# Exploring a nanobody interface with Cas2

The target is the CRISPR-associated endoribonuclease Cas2 from Micrococcaceae: MKPRKKGSGVAEPMWLLVMFDLPVKTKGQRKLANGYRHSLLDMGFDRLQLSVYCKYYMNGNSAGKDLSQLQFQVPPGGAVRIMKATDSQWAATIRYLGPTQETPEEPPGAVDFF

The starting binder is a 120-residue nanobody: QVQLVESGGGLVQAGGSLRLSCAASGSTSSLEIMGWYRQAPGKQREVVATSSRDGSTNYADSVKGRFTISRDNDKNTVDLQMNNLKPEDTADYYCRAVDNNIDNLGDGYWGQGTQVTVSS

Predicted structure:
């Protein structure tokens, strides 16, 4: 499949995976960190796990706006990593379900496999 | 490169209004987000309002209903109309602009800041 032409207004579908480590030692830092999380939710991201959010873009061109907004809002001292993934890369994500436990009482119950 | 020049800061009584303006010059065609930060003494810098190239806007909760951001993509300006000002709005206000970063184009740009003081 040939790549799309520049300026077509339509790009390949993609996922964004946003991972961050934000300062939270002070009350002011926690307020800014919470604001960043709320901004991700308001932009339509879903939380995968603590500090890891994702969003699907049927038209990849619309991801640029969200990327720029996320860059604009990074709290002081924050570290943010963003991965772009195709549908096939996303589908190939390896998932394990099961907590890391120090002292399990018995073997884990039924485990969902994805 | 992009340069941002702010204007419109000053001293105003509580309940008053000010309009801040920011003009961008240089390589401005890729700017996606333009907006305003503020920093009060002893506090962290915080986002006040943003305007996307497509006209979408966002506001900090503390300014919703009182501040209005507007952007002119042809003139590469972004203005902040601040109404019903309160002493807690006292801060240095900074214009910031960020490129569309779908291609990871850089860290964006900051203005030098303009002081807003709201007397009680």
């Amino acid at each position: 499949m040939k790549p799309r032409k520049k300026g077509s207004g339509v790009a390949e579908p993609m996922w964004l995976l946003v991972m961050f480590d934000l300062p939270v030692k002070t009350k002011g830092q926690r307020k800014l960190a919470n604001g960043y999380r709320h901004s991700l939710l308001d932009m339509g991201f879903d939380r995968l796990q603590l500090s890891v959010y994702c969003k699907y873009y049927m038209n990849g061109n619309s991801a640029g706006k969200d990327l720029s907004q996320l860059q604009f809002q990074v709290p002081p001292g924050g570290a943010v990593r963003i991965m772009k993934a195709t549908d096939s890369q996303w589908a190939a994500t390896i998932r394990y379900l099961g907590p890391t436990q120090e002292t399990p009482e018995e073997p884990p119950g039924a485990v969902d496999f994805f | 490169q992009v340069q941002l020049v702010e204007s419109g800061g000053g001293l105003v009584q509580a309940g008053g209004s000010l309009r801040l303006s920011c003009a961008a010059s240089g390589s401005t065609s890729s700017l996606e987000i333009m907006g305003w930060y503020r920093q009060a003494p002893g506090k962290q810098r915080e986002v006040v309002a943003t305007s996307s190239r497509d006209g979408s806007t966002n506001y900090a909760d503390s300014v919703k209903g009182r501040f209005t951001i507007s952007r002119d993509n042809d003139k590469n300006t972004v203005d902040l109309q601040m109404n019903n000002l309160k002493p807690e709005d006292t801060a240095d206000y900074y214009c910031r602009a960020v490129d569309n970063n779908i291609d990871n184009l850089g860290d964006g740009y900051w203005g030098q800041g303009t002081q807003v003081t709201v007397s009680s």

The site centers on a helical stretch of the target from Gly60 to Gln73, with Lys84 on a nearby strand. Numbering runs sequentially along each chain, without an antibody scheme. All structures and binding changes here are computed predictions, not observations.

Each mutant is compared with the parent sequence, the best design up to that point. Its swaps, always in the binder, carry forward only if it beats that parent.

## 1. D107E

Asp107 in CDR3 grazes target Gln71. What does a longer acid do?

Result: Predicted affinity decreases, and the mutant has no reliable placement. Such a faint original contact does not explain the loss.

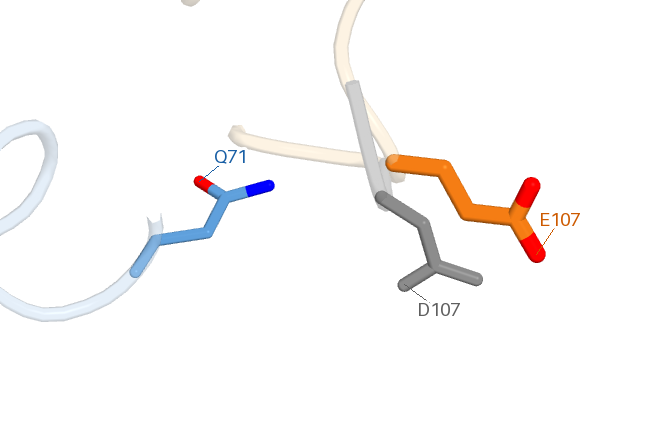
D107E near target Gln71, with the old side chain gray, the new one orange and target residues blue. Only one of the repeated predictions is pictured each time, with dashes for its possible hydrogen bonds; the description keeps to bonds found in a majority of the models.

## 2. D107F

What if the same Asp107, just reaching target Gln71, becomes aromatic?

Result: Predicted binding is greatly reduced, and the pose is again uncertain. Both replacements are larger than aspartate, so room may be limited.

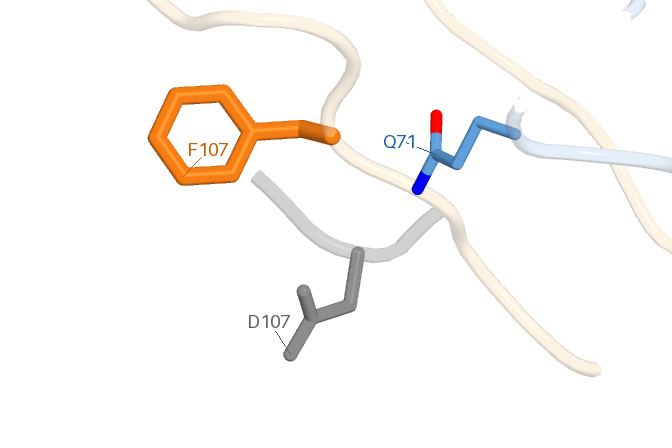
D107F beside target Gln71.

## 3. R96V

Arg96 in CDR3 rests against target Phe72 and hydrogen-bonds to its backbone. How does a short hydrophobic residue compare?

Result: The swap is predicted to destabilize the complex, leaving no dependable pose. Valine probably lacks the reach, and its side chain cannot donate a hydrogen bond.

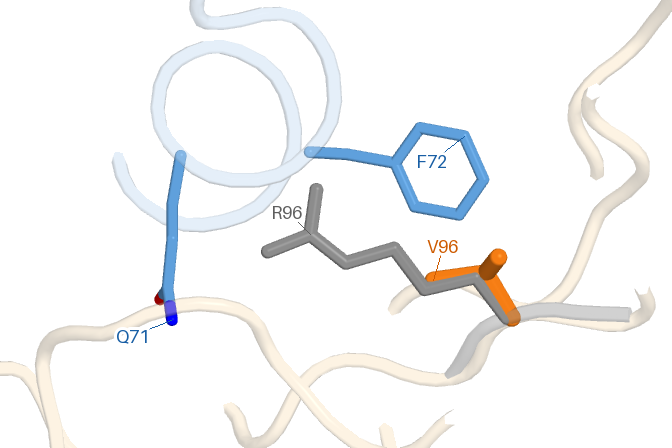
R96V laid onto the earlier design's pose, with target Gln71 and Phe72.

## 4. I33V

Ile33 in CDR1 lies against target Ser68, Gln69 and Phe72. What happens with one carbon fewer?

Result: Predicted affinity increases, and I33V joins the parent sequence. Val33 keeps the same partners, while binder Ser52 gains a hydrogen bond to target Gln69 and binder Ile102 meets target Leu67. The smaller side chain may let its neighbors settle closer to the helix.

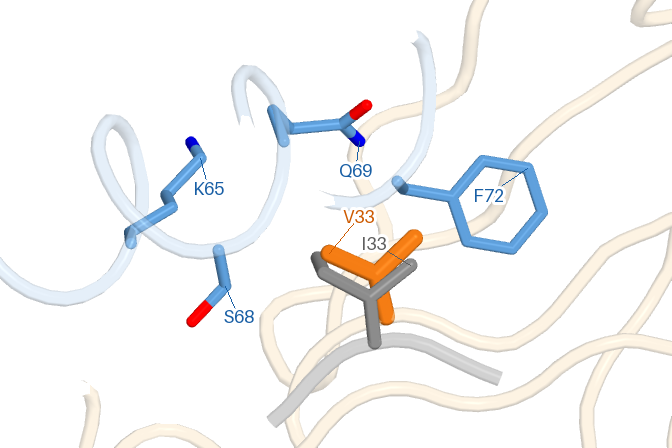
I33V with target Lys65, Ser68, Gln69 and Phe72.

## 5. N100S

Asn100 in CDR3 sits against target Gly64. How does a smaller polar residue fare?

Result: Predicted binding is reduced. Ser100 only brushes target Ser68. Glycine leaves an open patch on a helix, and serine is probably too short to cover it.

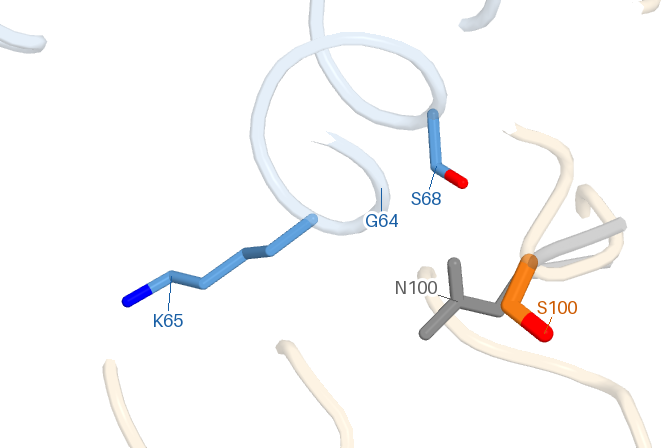
N100S with target Gly64, Lys65 and Ser68.

## 6. N58T

Asn58 in CDR2 has no consistent partner on the target. Does threonine make a difference?

Result: Predicted binding is improved, so N58T is kept. Thr58 only skims target Gln73, and a salt bridge from binder Asp103 to target Lys84 disappears. These contacts do not explain the gain, though threonine's preference for strands might help the binder's fold.

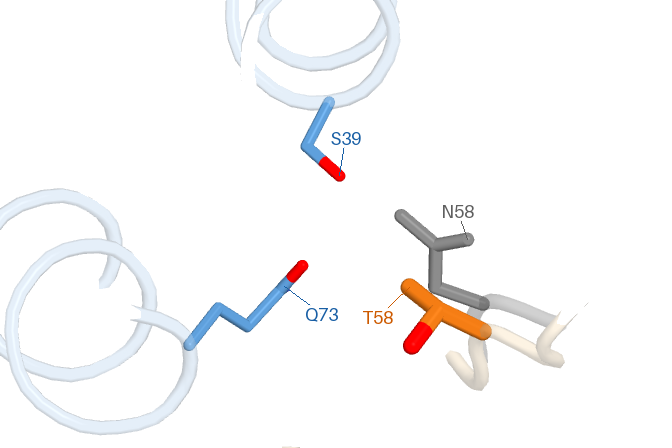
N58T with target Ser39 and Gln73.

## 7. R53K

Arg53 in CDR2 makes no lasting target contact. What comes of exchanging one positive residue for another?

Result: Predicted binding is essentially unchanged, and the parent stays. Lys53 also finds no partner. Salt bridges appear from binder Glu46 to target Lys31 and from binder Asp103 to target Lys84, suggesting that these pairs count for little.

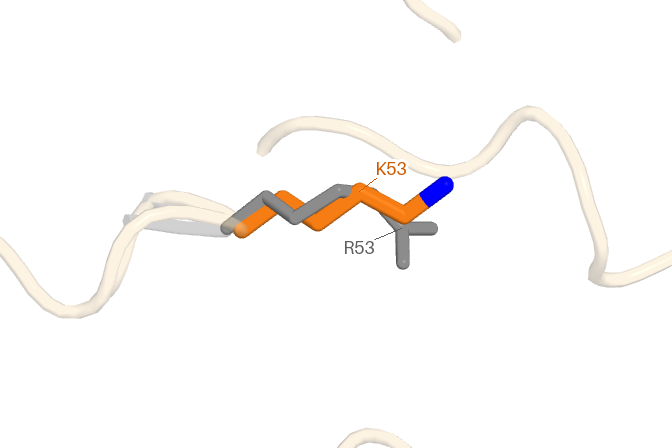
R53K, with no target residue close enough to draw.

## 8. S30G

Ser30 in CDR1 does not engage the target. What if it loses its side chain?

Result: Predicted affinity holds about level, and the swap is not kept. Gly30 is equally detached, so the hydroxyl seems dispensable.

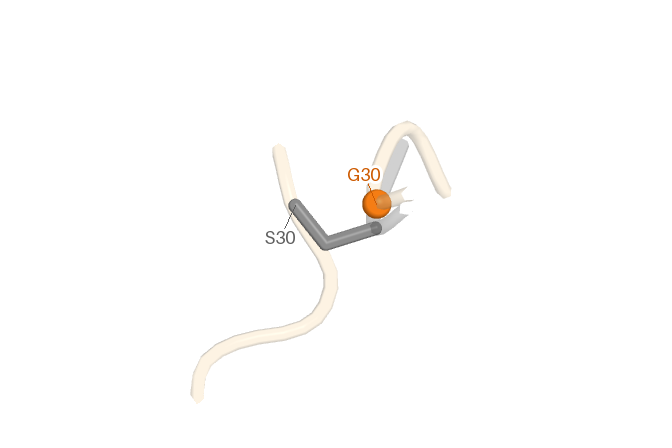
S30G, with no target residue in drawing range.

## 9. R96N

In the current parent, Arg96 leans on target Phe72. What does asparagine, short but polar, do here?

Result: Predicted affinity decreases sharply, with no trustworthy pose. Since valine also lost ground, arginine's length, charge or both probably matter.

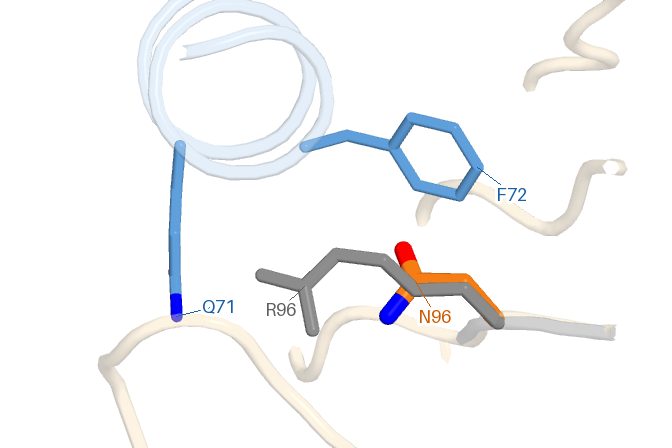
R96N laid onto the earlier design's pose, with target Gln71 and Phe72.

## 10. V33I

Val33 touches target Ser68, Gln69 and Phe72. What does restoring isoleucine do now that binder Thr58 is present?

Result: The reversal is predicted to destabilize the complex severely, and its placement is unclear. The direction fits a snug site, but the size is unexplained, since the starting design bound in the model with Ile33.

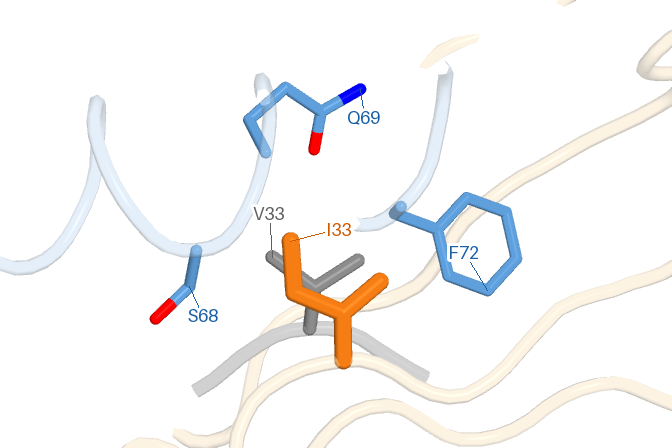
V33I with target Ser68, Gln69 and Phe72.

## 11. N104R

Asn104 in CDR3 has no regular target contact. What does a long, positive side chain do?

Result: Predicted binding is about unchanged, so the parent stands. Arg104 finds no partner either and probably faces solvent.

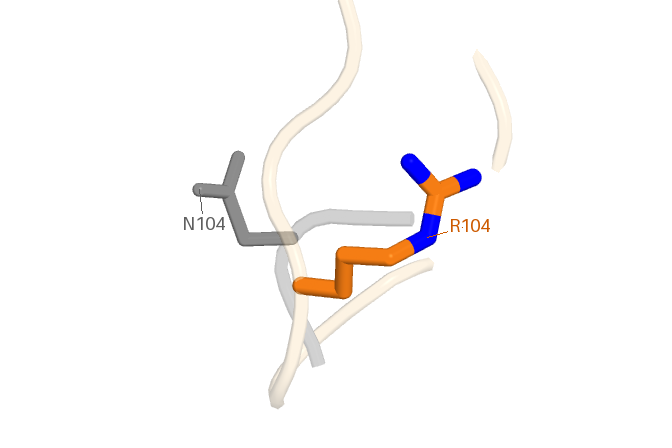
N104R, with no target residue near enough to show.

## 12. D54Q + N100S + G108L

Asp54 in CDR2 forms a salt bridge with target Lys65. In CDR3, Asn100 covers target Gly64 and Gly108 grazes target Gln71. How do these swaps fare together?

Result: Predicted binding is greatly reduced, and no clear pose emerges. Glutamine removes the charge that paired with the lysine, leucine adds bulk, and N100S was unfavorable alone. Their shares cannot be separated.

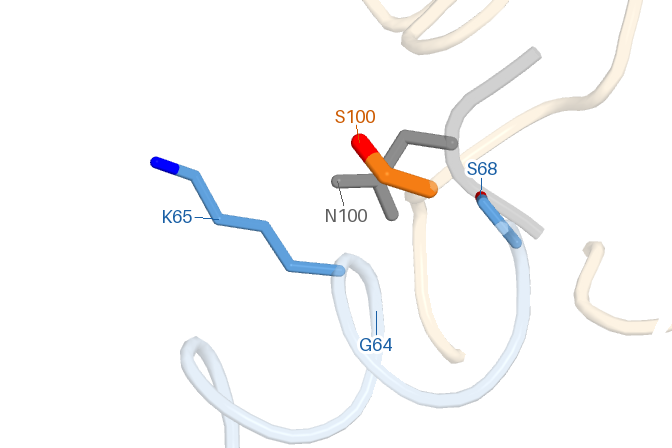
The N100S swap of this mutant, with target Gly64, Lys65 and Ser68.

## 13. G35K

Gly35 in CDR1 lightly touches target Phe72. What happens when lysine takes its place?

Result: Predicted affinity decreases steeply, and the arrangement is uncertain. Glycine probably leaves space for the aromatic ring, which a long, charged side chain would crowd.

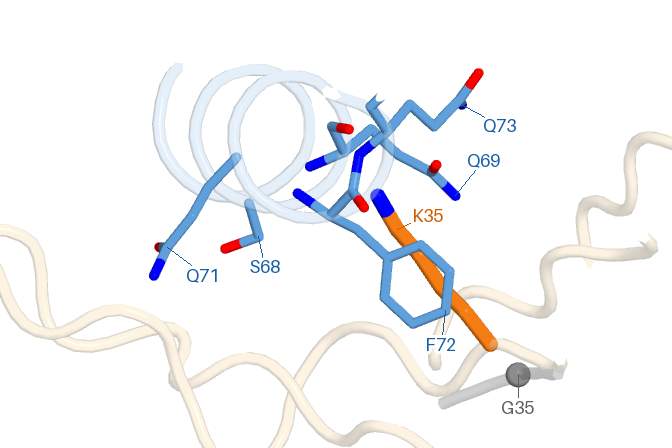
G35K laid onto the earlier design's pose, with target Ser68, Gln69, Gln71, Phe72 and Gln73.

## 14. V33I + N100S + I102S

Val33 meets target Ser68, Gln69 and Phe72. Asn100 and Ile102 both rest on target Gly64, and the Ile102 backbone hydrogen-bonds to target Lys84. What does this combination do?

Result: Predicted binding is reduced. Ile33 keeps the same partners, Ser100 only brushes target Gly64 and Ser68, and Ser102 lies against target Leu67 without the Lys84 bond. Binder Ser52 loses its bond to target Gln69. Thinner coverage of the helix may contribute, but no single swap can be blamed. The loss is milder than with V33I alone, a reason to read that drop cautiously.

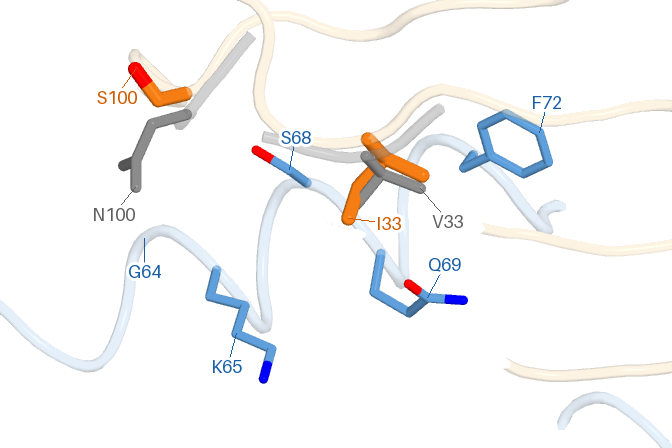
V33I and N100S with target Gly64, Lys65, Ser68, Gln69 and Phe72.

## 15. M34K

Met34 in CDR1 makes only glancing contact with target Phe72. How does lysine compare?

Result: The swap is predicted to destabilize the complex strongly, with no settled pose. This position usually points into a nanobody's core, where a charge could disturb the fold beneath the binding surface.

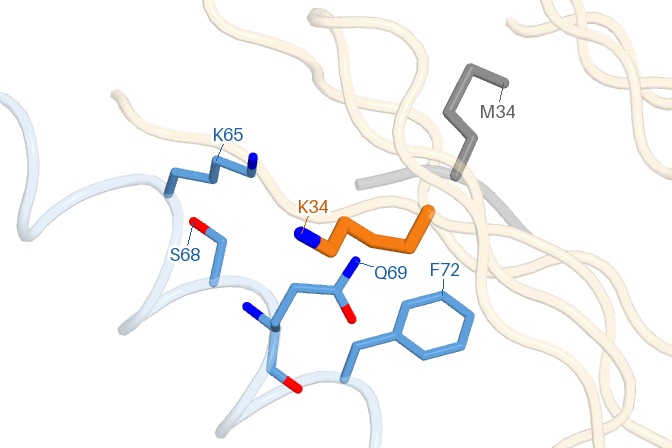
M34K laid onto the earlier design's pose, with target Lys65, Ser68, Gln69 and Phe72.

## 16. T50S + V98P + I102F

Thr50 in CDR2 hydrogen-bonds to target Gln69 and touches Phe72. Val98 in CDR3 lies against target Ser68, Gln71 and Phe72, while Ile102 contacts target Gly64 and Lys84. What follows from reshaping all three?

Result: Predicted affinity decreases greatly, and the binder cannot be placed reliably. Serine drops a methyl group, proline constrains the backbone and phenylalanine needs more room. Any of these could be responsible.

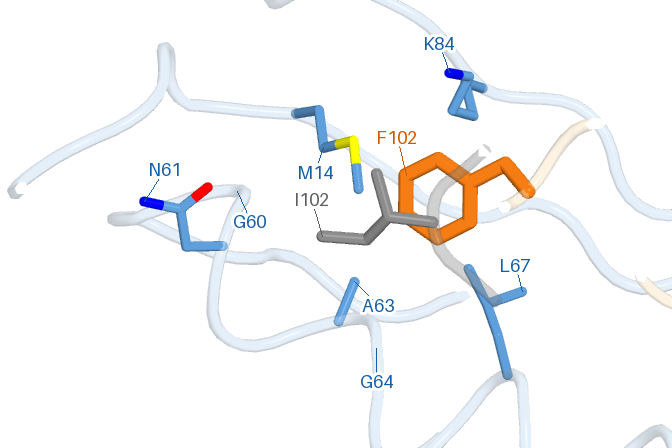
The I102F swap of this mutant, with nearby target residues including Ala63, Gly64, Leu67 and Lys84.

## 17. G35A + N101D + D107L

Gly35 skims target Phe72. Asn101 in CDR3 touches target Leu67 and hydrogen-bonds to Ser68 and Gln71, while the Asp107 backbone now bonds to target Gln71. What do a methyl group, an acid and a leucine do here?

Result: Predicted binding is sharply reduced, leaving the pose in doubt. Enlarging binder positions 35 and 107 was unfavorable before, and aspartate lacks asparagine's side-chain donor, but no cause is isolated.

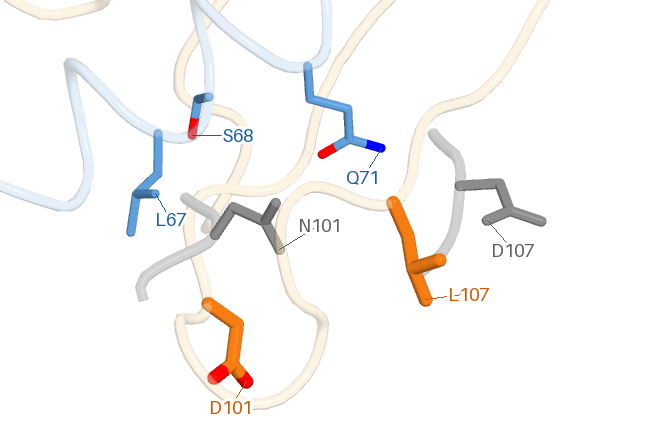
N101D and D107L laid onto the earlier design's pose, with target Leu67, Ser68 and Gln71.

## 18. G106L

Gly106 in CDR3 hydrogen-bonds through its backbone to target Gln71. What does adding a side chain do?

Result: Predicted affinity decreases. Leu106 keeps the bond, so contacts do not account for the loss. The loop may favor a backbone shape that glycine adopts more easily.

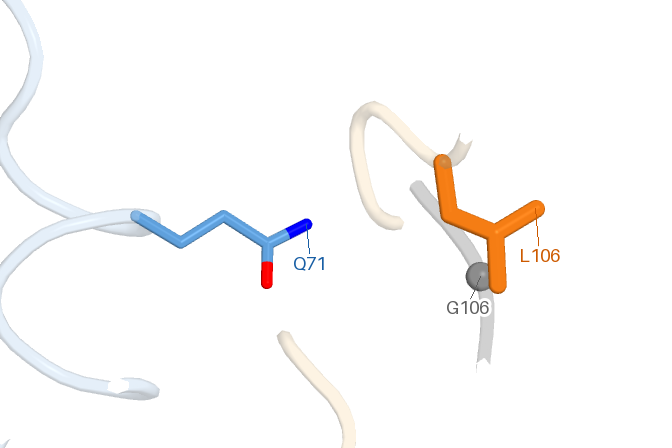
G106L beside target Gln71.

## 19. S30G + D99E + L105T

Ser30 in CDR1 and Leu105 in CDR3 lack stable target contacts, while the Asp99 backbone in CDR3 hydrogen-bonds to target Ser68. How does this set perform?

Result: The mutant is predicted to stabilize the complex, and all three swaps are kept. Glu99 retains the backbone bond, and Gly30 and Thr105 remain unengaged, so contacts offer no explanation. S30G was neutral alone, which points toward the CDR3 swaps or the combination.

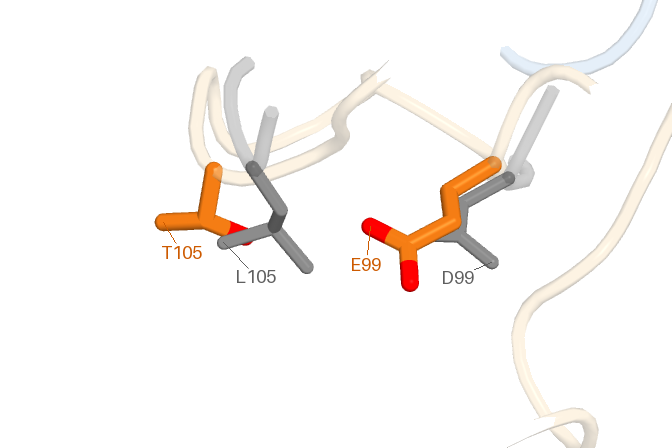
D99E and L105T, with no target residue close enough to draw.

## The best design

Mutant 19 is the best overall, carrying S30G + I33V + N58T + D99E + L105T. Its predicted binding is greatly improved over the start, and its interface is modelled with confidence.

Its sequence is: QVQLVESGGGLVQAGGSLRLSCAASGSTSGLEVMGWYRQAPGKQREVVATSSRDGSTTYADSVKGRFTISRDNDKNTVDLQMNNLKPEDTADYYCRAVENNIDNTGDGYWGQGTQVTVSS

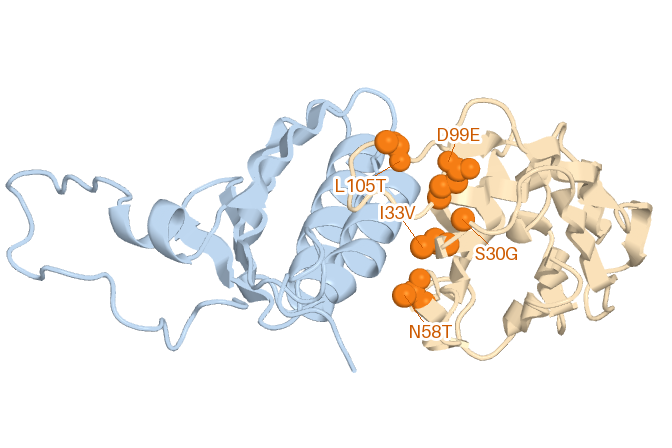
The final complex, with the target pale blue, the binder pale orange and side chains that differ from the start as orange spheres.

## What this target wants

The predictions favor a close fit around target Phe72, supplied by binder Val33, Tyr37, Val47, Thr50, Arg96 and Val98. Position 33 does better with valine than isoleucine. Position 96 favors the long arginine, which in the final model hydrogen-bonds to the backbone of target Gln71 and Phe72.

Along the helix, the modelled interface pairs target Lys65 with the acidic binder Asp54 and the hydroxyl of Ser56, and target Gln69 with the hydroxyls of binder Thr50 and Ser52. Binder Asn100 and the hydrophobic Ile102 cover target Gly64, while the backbones of binder residues 99 and 102 bond to target Ser68 and Lys84. Many of these roles rest on modelled contacts without a single-swap test.

The predictions disfavor lysine at binder positions 34 and 35, shorter side chains at 96 and 100, and added bulk at 106 and 107. Binder positions 30, 53 and 104 tolerate the swaps tried, and extra salt bridges alone bring no predicted gain.